# Side-chain swaps in a minibinder against an Antrihabitans primase/polymerase domain protein

Our target is the DNA primase/polymerase bifunctional N-terminal domain-containing protein from Antrihabitans.

Here is the target sequence: MGTVTHLPNVGAILAQEYASRGWTVESTAIGLELVASATVCGVELPAGTASRIQQFLRVHMLAGPVLEVPGTGRHVFLASTAKSGSNAVVALRSLGAIVHTAGARIPLPPTYLLTGPVRWAPGSVATHLPPLVAVSAALRTHTPVRRPLVAAS

And here is the starting minibinder: GLLQVVDEINAAVARPDATEDEFVNLRERGFENVLAIPRPTDEAIRELERLKAALQKMVAKLAKHPEMKNVKAKVEHNVAYTQTVIEKFRAN

This is the structural model for those sequences.
């Protein structure tokens, strides 16, 4: 019996593709994970907020990869940063985002969770990561509750 | 505003004791101020040109510090993005 098949493994193909983008990726029992680093992080937000941020980034020519995590109602923006402890991380967390920094694991396609497959969101652009500060600026612009700047008091 | 950030970048570049964290945060504030520009006016373009020049000075300073090469790369991206916005504004 033939014991060898040379059919491409989708997981291996995708892992090679992700690695070619400079991402650190590890296999799991159910798929692939991005390992967040000092230069690549994730910003997790509710889907409704994520849609507005995607629009903002697209208008500013900074659209990038966005993951849909099934069953959670949340999306994860992949972003670049020069340093994991930057003020952009602090600002995002203060606005209620979950920021996945160095060492955090972010599921990637073709991961299949109990709630369904991890997918790239519509409008996701695979080739460039927006800077984290752009995601922070987008969230700040679309967060409706801020202390008013009525006067310099 | 954007010109305030320009002044702060130029001041940090001039100081021998400016830290990596200062450059990271100034670069982020520069990027935020570019994103906050509401309309492509001639005044906005002039301010963006000043920001680009200040960021270029920051790149030159960081080039003397190999330990900060990741920050330098991010400031270089900021220069390129600022130029892209200038070009987009001039086309309108």
């Amino acid at each position: 019996m033939g014991t060898v098949t040379h059919l491409p493994n989708v997981g291996a193909i995708l892992a090679q593709e992700y690695a070619s983008r400079g991402w650190t990726v590890e296999s799991t029992a159910i798929g692939l994970e991005l390992v967040a680093s000092a230069t690549v992080c994730g910003v997790e937000l509710p889907a409704g907020t994520a849609s507005r941020i995607q629009q903002f980034l697209r208008v500013h020519m900074l659209a990038g990869p966005v993951l849909e995590v099934p069953g959670t109602g949340r999306h994860v923006f992949l972003a670049s940063t020069a340093k994991s402890g930057s003020n952009a991380v602090v600002a995002l967390r203060s606005l209620g985002a979950i920021v996945h920094t160095a060492g955090a694991r972010i599921p990637l396609p073709p991961t299949y969770l109990l709630t369904g497959p991890v997918r790239w969101a519509p409008g996701s652009v695979a080739t460039h990561l927006p800077p984290l500060v752009a995601v922070s600026a987008a969230l700040r612009t679309h967060t409706p509750v801020r202390r008013p700047l009525v006067a310099a008091s | 505003g954007l010109l305030q950030v320009v002044d702060e970048i130029n001041a940090a570049v001039a100081r021998p004791d400016a830290t990596e964290d200062e450059f990271v945060n100034l670069r982020e504030r520069g990027f935020e101020n570019v994103l906050a520009i509401p309309r492509p006016t001639d005044e906005a373009i002039r301010e963006l040109e000043r920001l680009k020049a200040a960021l270029q000075k920051m790149v030159a300073k960081l080039a003397k510090h190999p330990e900060m090469k990741n920050v330098k790369a991010k400031v270089e991206h900021n220069v390129a993005y600022t130029q892209t916005v200038i070009e987009k504004f001039r086309a309108n």

Every structure and every change in binding I describe is computed, not measured.

## Round 1: phenylalanine in place of His77

With phenylalanine in place of His77, the binder's predicted hold on the target loosens sharply. The histidine, on binder helix 4, rests against the target's Pro131. Phenylalanine keeps that contact and adds the target's Leu62, a reasonable nonpolar match. Over on helix 2, though, Asn25 stops packing against the target's Asn87, and Glu28 against its Ala88. Those losses may outweigh the local gain. We keep the starting design.

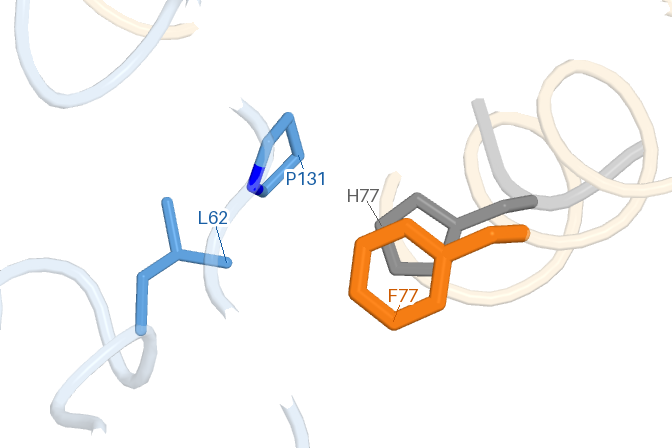
Phenylalanine (orange) in place of binder His77 (gray), with the target's Leu62 and Pro131 in blue. Each close-up shows one of several predicted models, with close polar atoms joined by dashes; the description keeps to bonds found in a majority of the models.

## Round 2: valine in place of Glu28 and Leu35, serine in place of Lys74

The binder bearing Val28, Val35 and Ser74 is predicted to fall far short of the best design so far. It cannot be placed reliably on the target, so consider what we remove. Glu28 hydrogen-bonds to the target's Ser86 and Ala88 backbone, Leu35 lies against its His60 and Ala134, and Lys74 meets its Ala82. All the replacements are shorter, and a valine side chain cannot hydrogen-bond, so any of them could contribute.

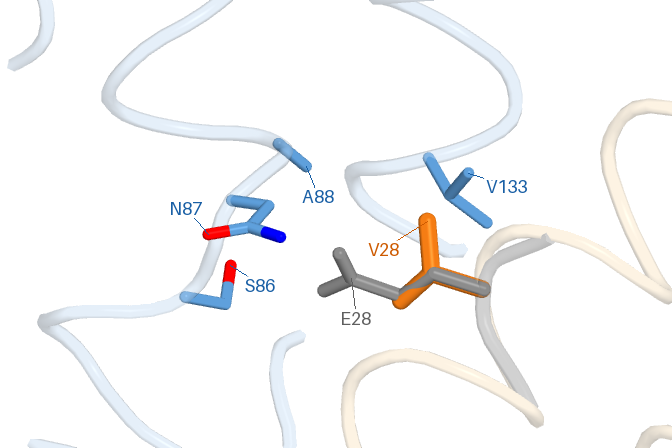
Valine in place of Glu28, overlaid on the earlier pose, with target Ser86, Asn87, Ala88 and Val133.

## Round 3: aspartate in place of Asn25, tyrosine in place of Arg27, phenylalanine in place of His77

Put Asp25, Tyr27 and Phe77 in the binder, and the prediction is a better binder than the best design so far. Asp25 keeps the hydrogen bond to the target's Asn87. Where Arg27 only grazes the target's Pro131, tyrosine lays its ring against the target's Val133. Phe77 again covers target Leu62 and Pro131, while binder Glu20 loses its salt bridge to target Lys83.

Notice that Phe77 alone is a setback, so its effect seems to depend on its companions, whose contributions we cannot separate. We carry all three swaps forward.

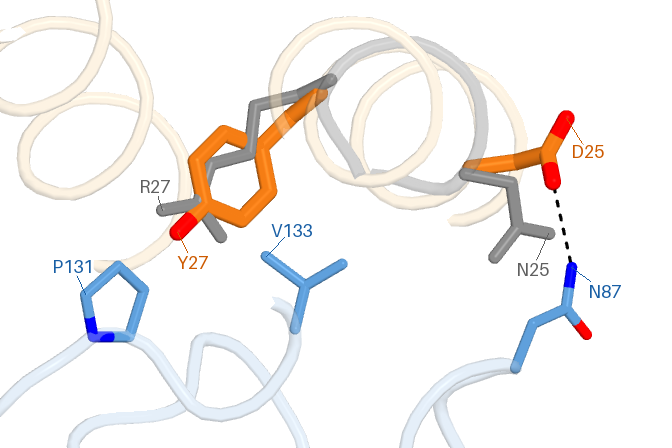
Aspartate in place of Asn25 and tyrosine in place of Arg27, with target Asn87, Pro131 and Val133.

## Round 4: arginine in place of Tyr27, tyrosine in place of Leu35, phenylalanine in place of Tyr81

With Arg27, Tyr35 and Phe81, the binder's modelled hold weakens greatly, and no dependable arrangement emerges. Phenylalanine lacks the hydroxyl with which Tyr81 presumably bonds to the backbone of the target's His60. Tyrosine may be too bulky where Leu35 meets the target's His60 and Ala134, and we also give up the ring against its Val133. We keep none of these.

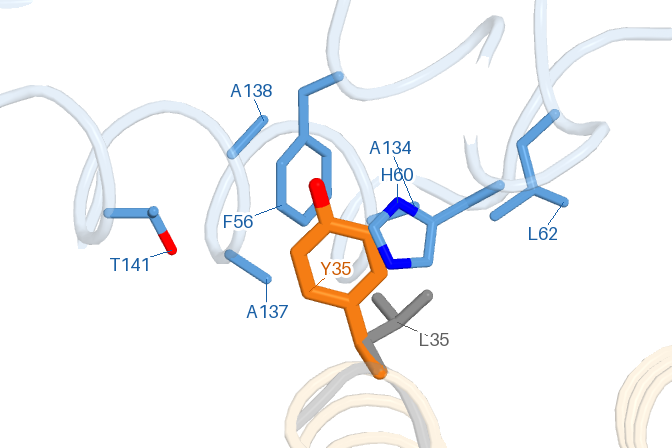
Tyrosine in place of Leu35, overlaid on the earlier pose, with target residues including Phe56, His60 and Ala134.

## Round 5: glutamate in place of Asp25, arginine in place of Glu28, valine in place of Glu32

The binder bearing Glu25, Arg28 and Val32 is expected to do much worse than the best design so far, and its position on the target is uncertain. Before the swaps, Asp25 and Glu28 hydrogen-bond to the target's Ser86 to Ala88 stretch, and Glu32 leans on its Val133. Arginine turns an acceptor into a longer, positively charged donor. That is a plausible culprit, though it is not tested alone.

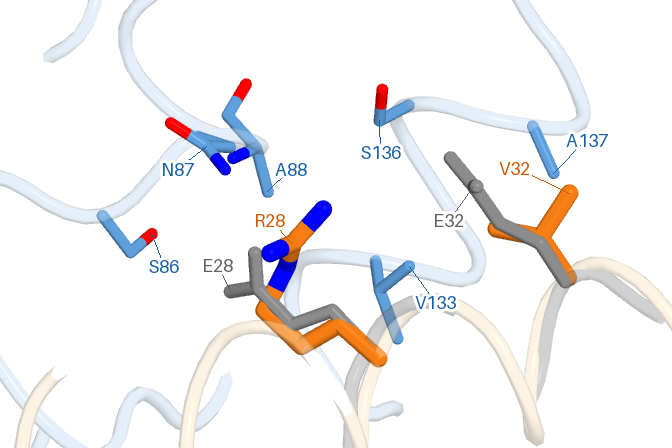
Arginine in place of Glu28 and valine in place of Glu32, overlaid on the earlier pose, near target Ser86, Ala88 and Val133.

## Round 6: histidine in place of Phe77, lysine in place of Tyr81, arginine in place of Lys88

His77, Lys81 and Arg88 in the binder: by prediction, a far poorer binder than the best design so far, with no trustworthy placement. The outgoing rings both cover the target's Leu62, Tyr81 bonds to its His60 backbone, and Lys88 lies along its Met61. More polar side chains, particularly a charge at binder position 81, probably suit this greasy surface badly.

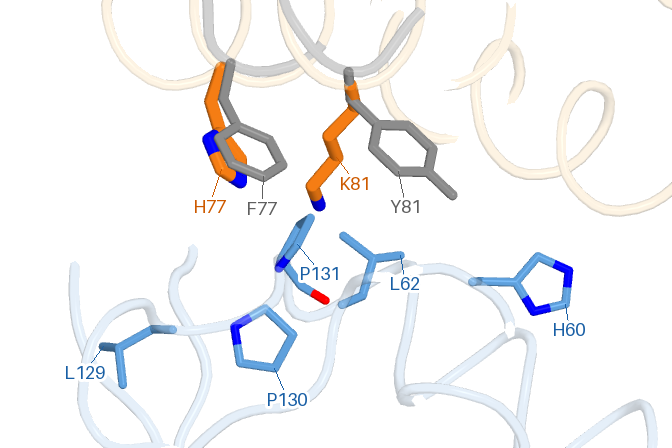
Lysine in place of Tyr81 and histidine in place of Phe77, overlaid on the earlier pose, near target His60, Leu62 and Pro131.

## Round 7: methionine in place of Asp25 and Val71, arginine in place of Glu32

With Met25, Arg32 and Met71, the binder's computed hold slackens severely, leaving the new contacts unclear. Methionine is a poor substitute for Asp25 as a hydrogen-bond partner of the target's Asn87. Glu32 sits on the target's Val133, near its Arg140, so arginine here may bring like charges together. Val71 only brushes the target's Ala82 and has little contact to lose.

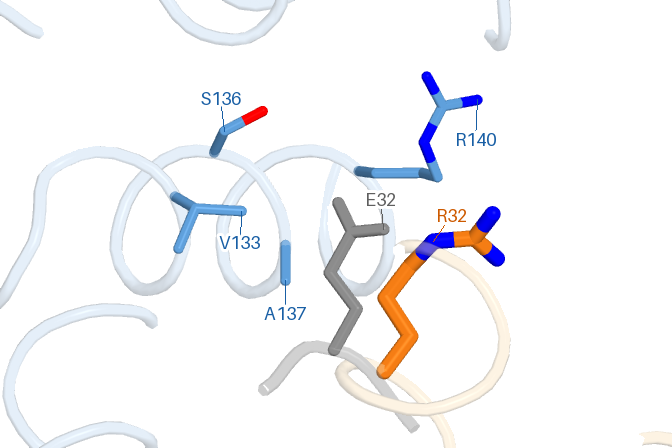
Arginine in place of Glu32, with target Val133, Ser136, Ala137 and Arg140.

## Round 8: serine in place of Asn70

The binder bearing serine in place of Asn70 is predicted to underperform the best design so far. Asn70, on helix 4, rests against Thr39 in a target loop, which serine hardly reaches. Binder Glu28 also loses its packing against target Ala88. Serine may simply be too short, and we keep asparagine.

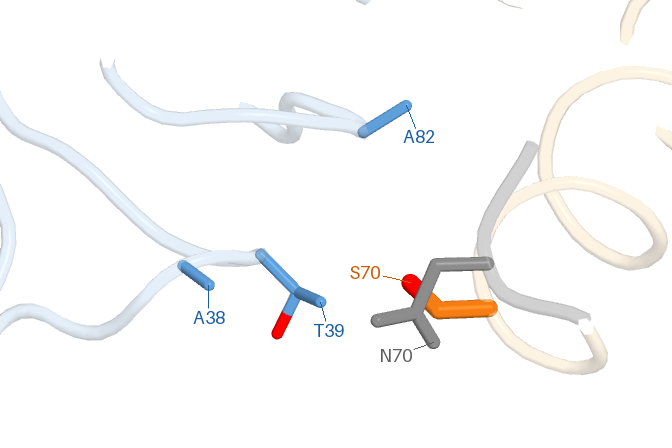
Serine in place of Asn70, with target Ala38, Thr39 and Ala82.

## Round 9: methionine in place of Glu28

Methionine in place of the binder's Glu28 gives what is expected to be a much poorer binder than the best design so far. No convincing complex appears, and here a single swap is responsible. Methionine could plausibly pack against the target's Ala88 and Val133, as glutamate does. But it has no carboxylate to offer the target's Ser86 and Ala88 backbone, which suggests that those hydrogen bonds matter.

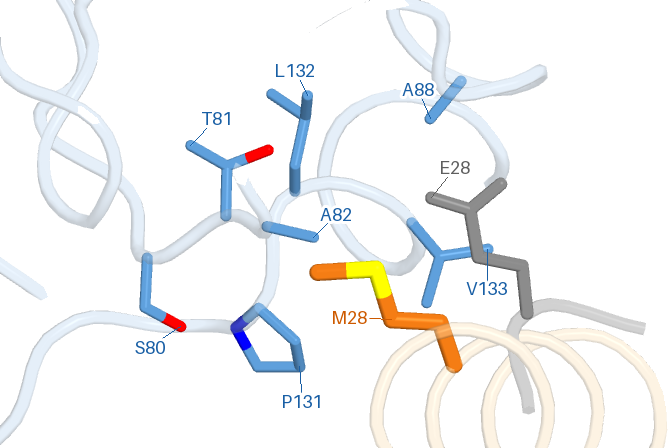
Methionine in place of Glu28, with target residues including Ala88, Pro131 and Val133.

## Round 10: glutamate in place of Asp21, glutamine in place of Glu28, phenylalanine in place of Lys74

With Glu21, Gln28 and Phe74, the binder's predicted hold loosens drastically, and we cannot say where it sits. Asp21 forms a salt bridge with the target's Lys83, and glutamate preserves that charge. Glutamine removes the charge facing the target's Ser86 and Ala88, while phenylalanine puts a rigid ring where flexible lysine follows the target's Ser80, Thr81 and Ala82. Either could hurt.

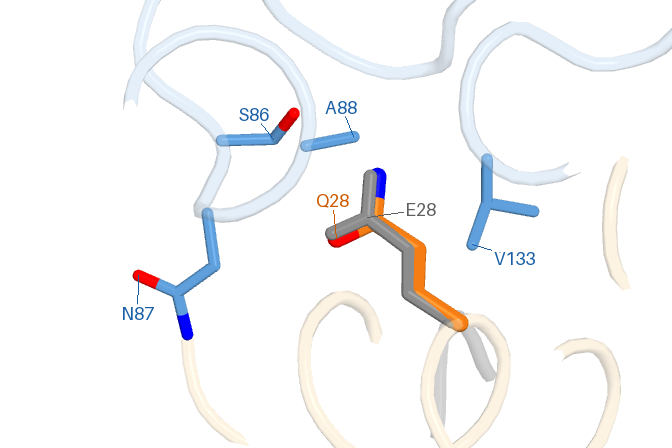
Glutamine in place of Glu28, overlaid on the earlier pose, with target Ser86, Asn87, Ala88 and Val133.

## Round 11: glutamate in place of Asp21, isoleucine in place of Tyr27, tyrosine in place of Val71

The binder bearing Glu21, Ile27 and Tyr71 is computed to trail the best design so far by a wide margin. Glu21 keeps the salt bridge to the target's Lys83, Ile27 loses the contact with its Val133, and Tyr71 merely skims its Ala82 and Lys83.

Now look elsewhere. Binder Val24, Phe31 and Lys88 gain contacts with target Ala82, Ala134 and Val59, respectively, but binder Asp25 and Glu28 lose their hydrogen bonds. Apparently the gains cannot make up for that.

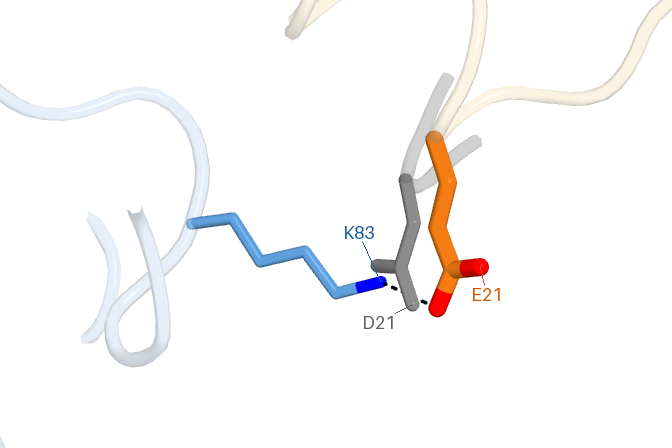
Glutamate in place of Asp21, with target Lys83.

## Round 12: glutamine in place of Asn70, tyrosine in place of Lys74, methionine in place of Phe77

Gln70, Tyr74 and Met77 in the binder: likely a poorer binder than the best design so far, says the prediction. Gln70 still meets the target's Thr39, and Tyr74 adds the target's Pro131 to lysine's contacts. Met77, however, leaves target Leu62 and makes only glancing contact around Pro131, while binder Glu28 stops packing against target Ala88. Losing the ring at position 77 may cost more than the new one supplies.

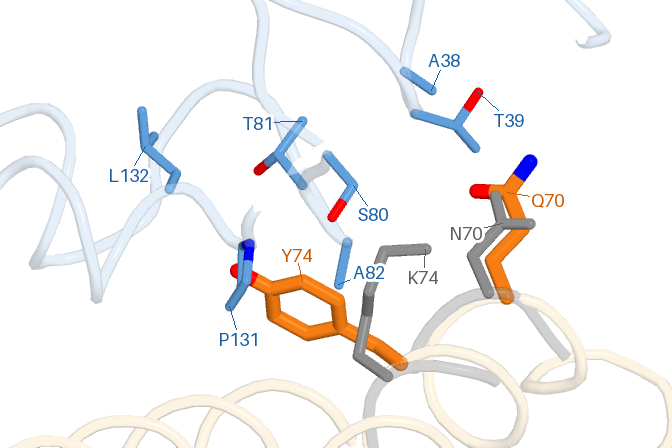
Tyrosine in place of Lys74 and glutamine in place of Asn70, near target Thr39, Ser80, Thr81, Ala82 and Pro131.

## Round 13: tyrosine in place of Asp21, glutamine in place of Glu28, arginine in place of Lys74

With Tyr21, Gln28 and Arg74, the binder's modelled hold becomes far weaker, and its placement is unresolved. Arginine keeps lysine's charge, but tyrosine cannot form a salt bridge with the target's Lys83, and glutamine again removes the carboxylate facing its Ser86 and Ala88. The lost acids are the likelier explanation. We stay with the design from round 3.

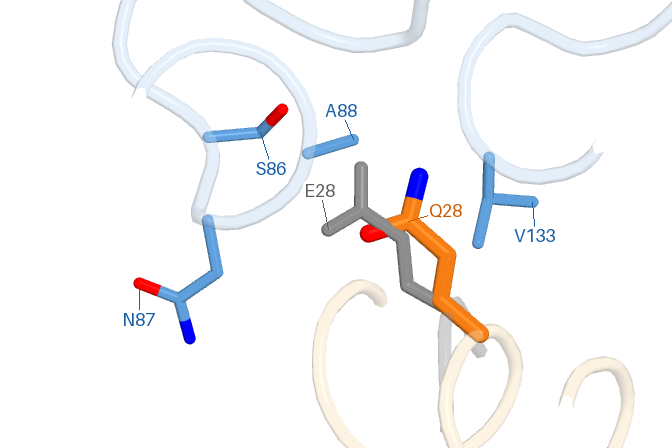
Glutamine in place of Glu28, superimposed on the earlier pose, beside target Ser86, Asn87, Ala88 and Val133.

## Round 14: phenylalanine in place of Asn78

The binder bearing phenylalanine in place of Asn78 is predicted to outperform the best design so far. Neither side chain at this helix 4 position touches the target consistently, so direct contact does not explain it. Elsewhere, Glu28 gains a hydrogen bond to the backbone of the target's Asn87, and Lys88 to that of its Val59. Perhaps the ring adjusts how the binder's helices sit together. We carry this swap forward.

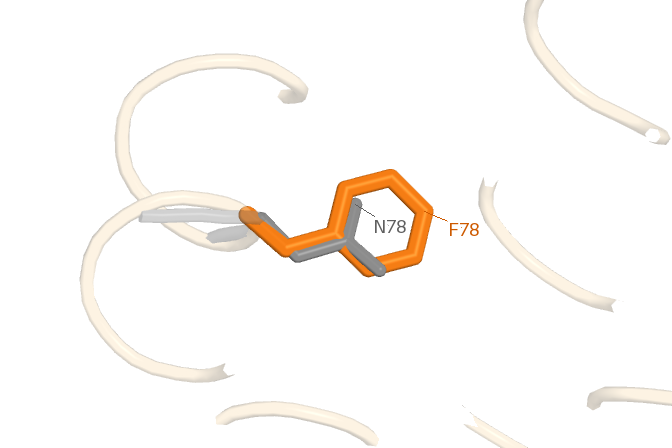
Phenylalanine in place of Asn78, with no target residue near enough to draw.

## Round 15: glutamine in place of Glu28

Put glutamine in place of the binder's Glu28, and the prediction is a far poorer binder than the best design so far. Glutamine still bonds to the target's Ser86 and touches its Val133. It loses the backbone hydrogen bonds to target Asn87 and Ala88, along with the packing against Ala88. Since size hardly changes, I infer that this site favors a carboxylate, whose oxygens can both accept bonds from backbone NH groups. Glutamate stays.

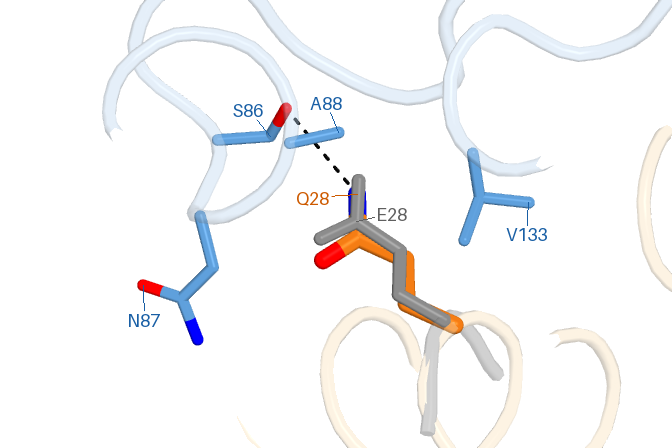
Glutamine in place of Glu28, with target Ser86, Asn87, Ala88 and Val133.

## What this target wants

The best design overall comes from round 14 and is predicted to bind far better than the start. It carries aspartate in place of Asn25, tyrosine in place of Arg27, and phenylalanine in place of both His77 and Asn78.

Here is its sequence: GLLQVVDEINAAVARPDATEDEFVDLYERGFENVLAIPRPTDEAIRELERLKAALQKMVAKLAKHPEMKNVKAKVEFFVAYTQTVIEKFRAN

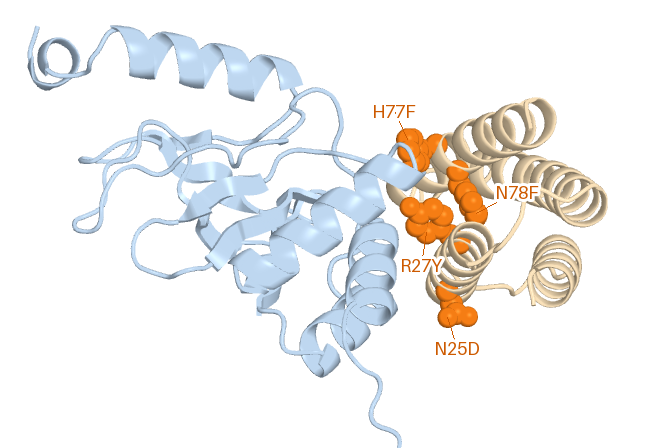
The whole final complex, with the target pale blue, the binder pale orange and the side chains that differ from the start as orange spheres.

Above all, the predictions favor glutamate at binder position 28, hydrogen-bonded to the target's Ser86 and the backbone of its Asn87 and Ala88. Other acids accompany it on helix 2, though none is tested alone: Asp21 pairs with target Lys83, Asp25 with target Asn87, and Glu32 with target Arg140.

They also favor nonpolar cover. Binder Phe31 and Phe77 share the target's Leu62 and Pro131, Leu35 fits against its Phe56, His60 and Ala134, and Tyr81 both covers its Leu62 and bonds to its His60 backbone. Along helix 4, Asn70 reaches target Thr39, Lys74 follows target Ser80 to Ala82, and Thr84 and Lys88 meet target Met61. Phe77 is favored together with Asp25 and Tyr27, while Phe78 seems to help indirectly.

What the predictions discourage is replacing the binder's Glu28, even with glutamine, or shortening its Asn70 to serine. Less certainly, since those swaps come in groups, they also argue against removing the neighboring acids or the rings at binder positions 27, 77 and 81.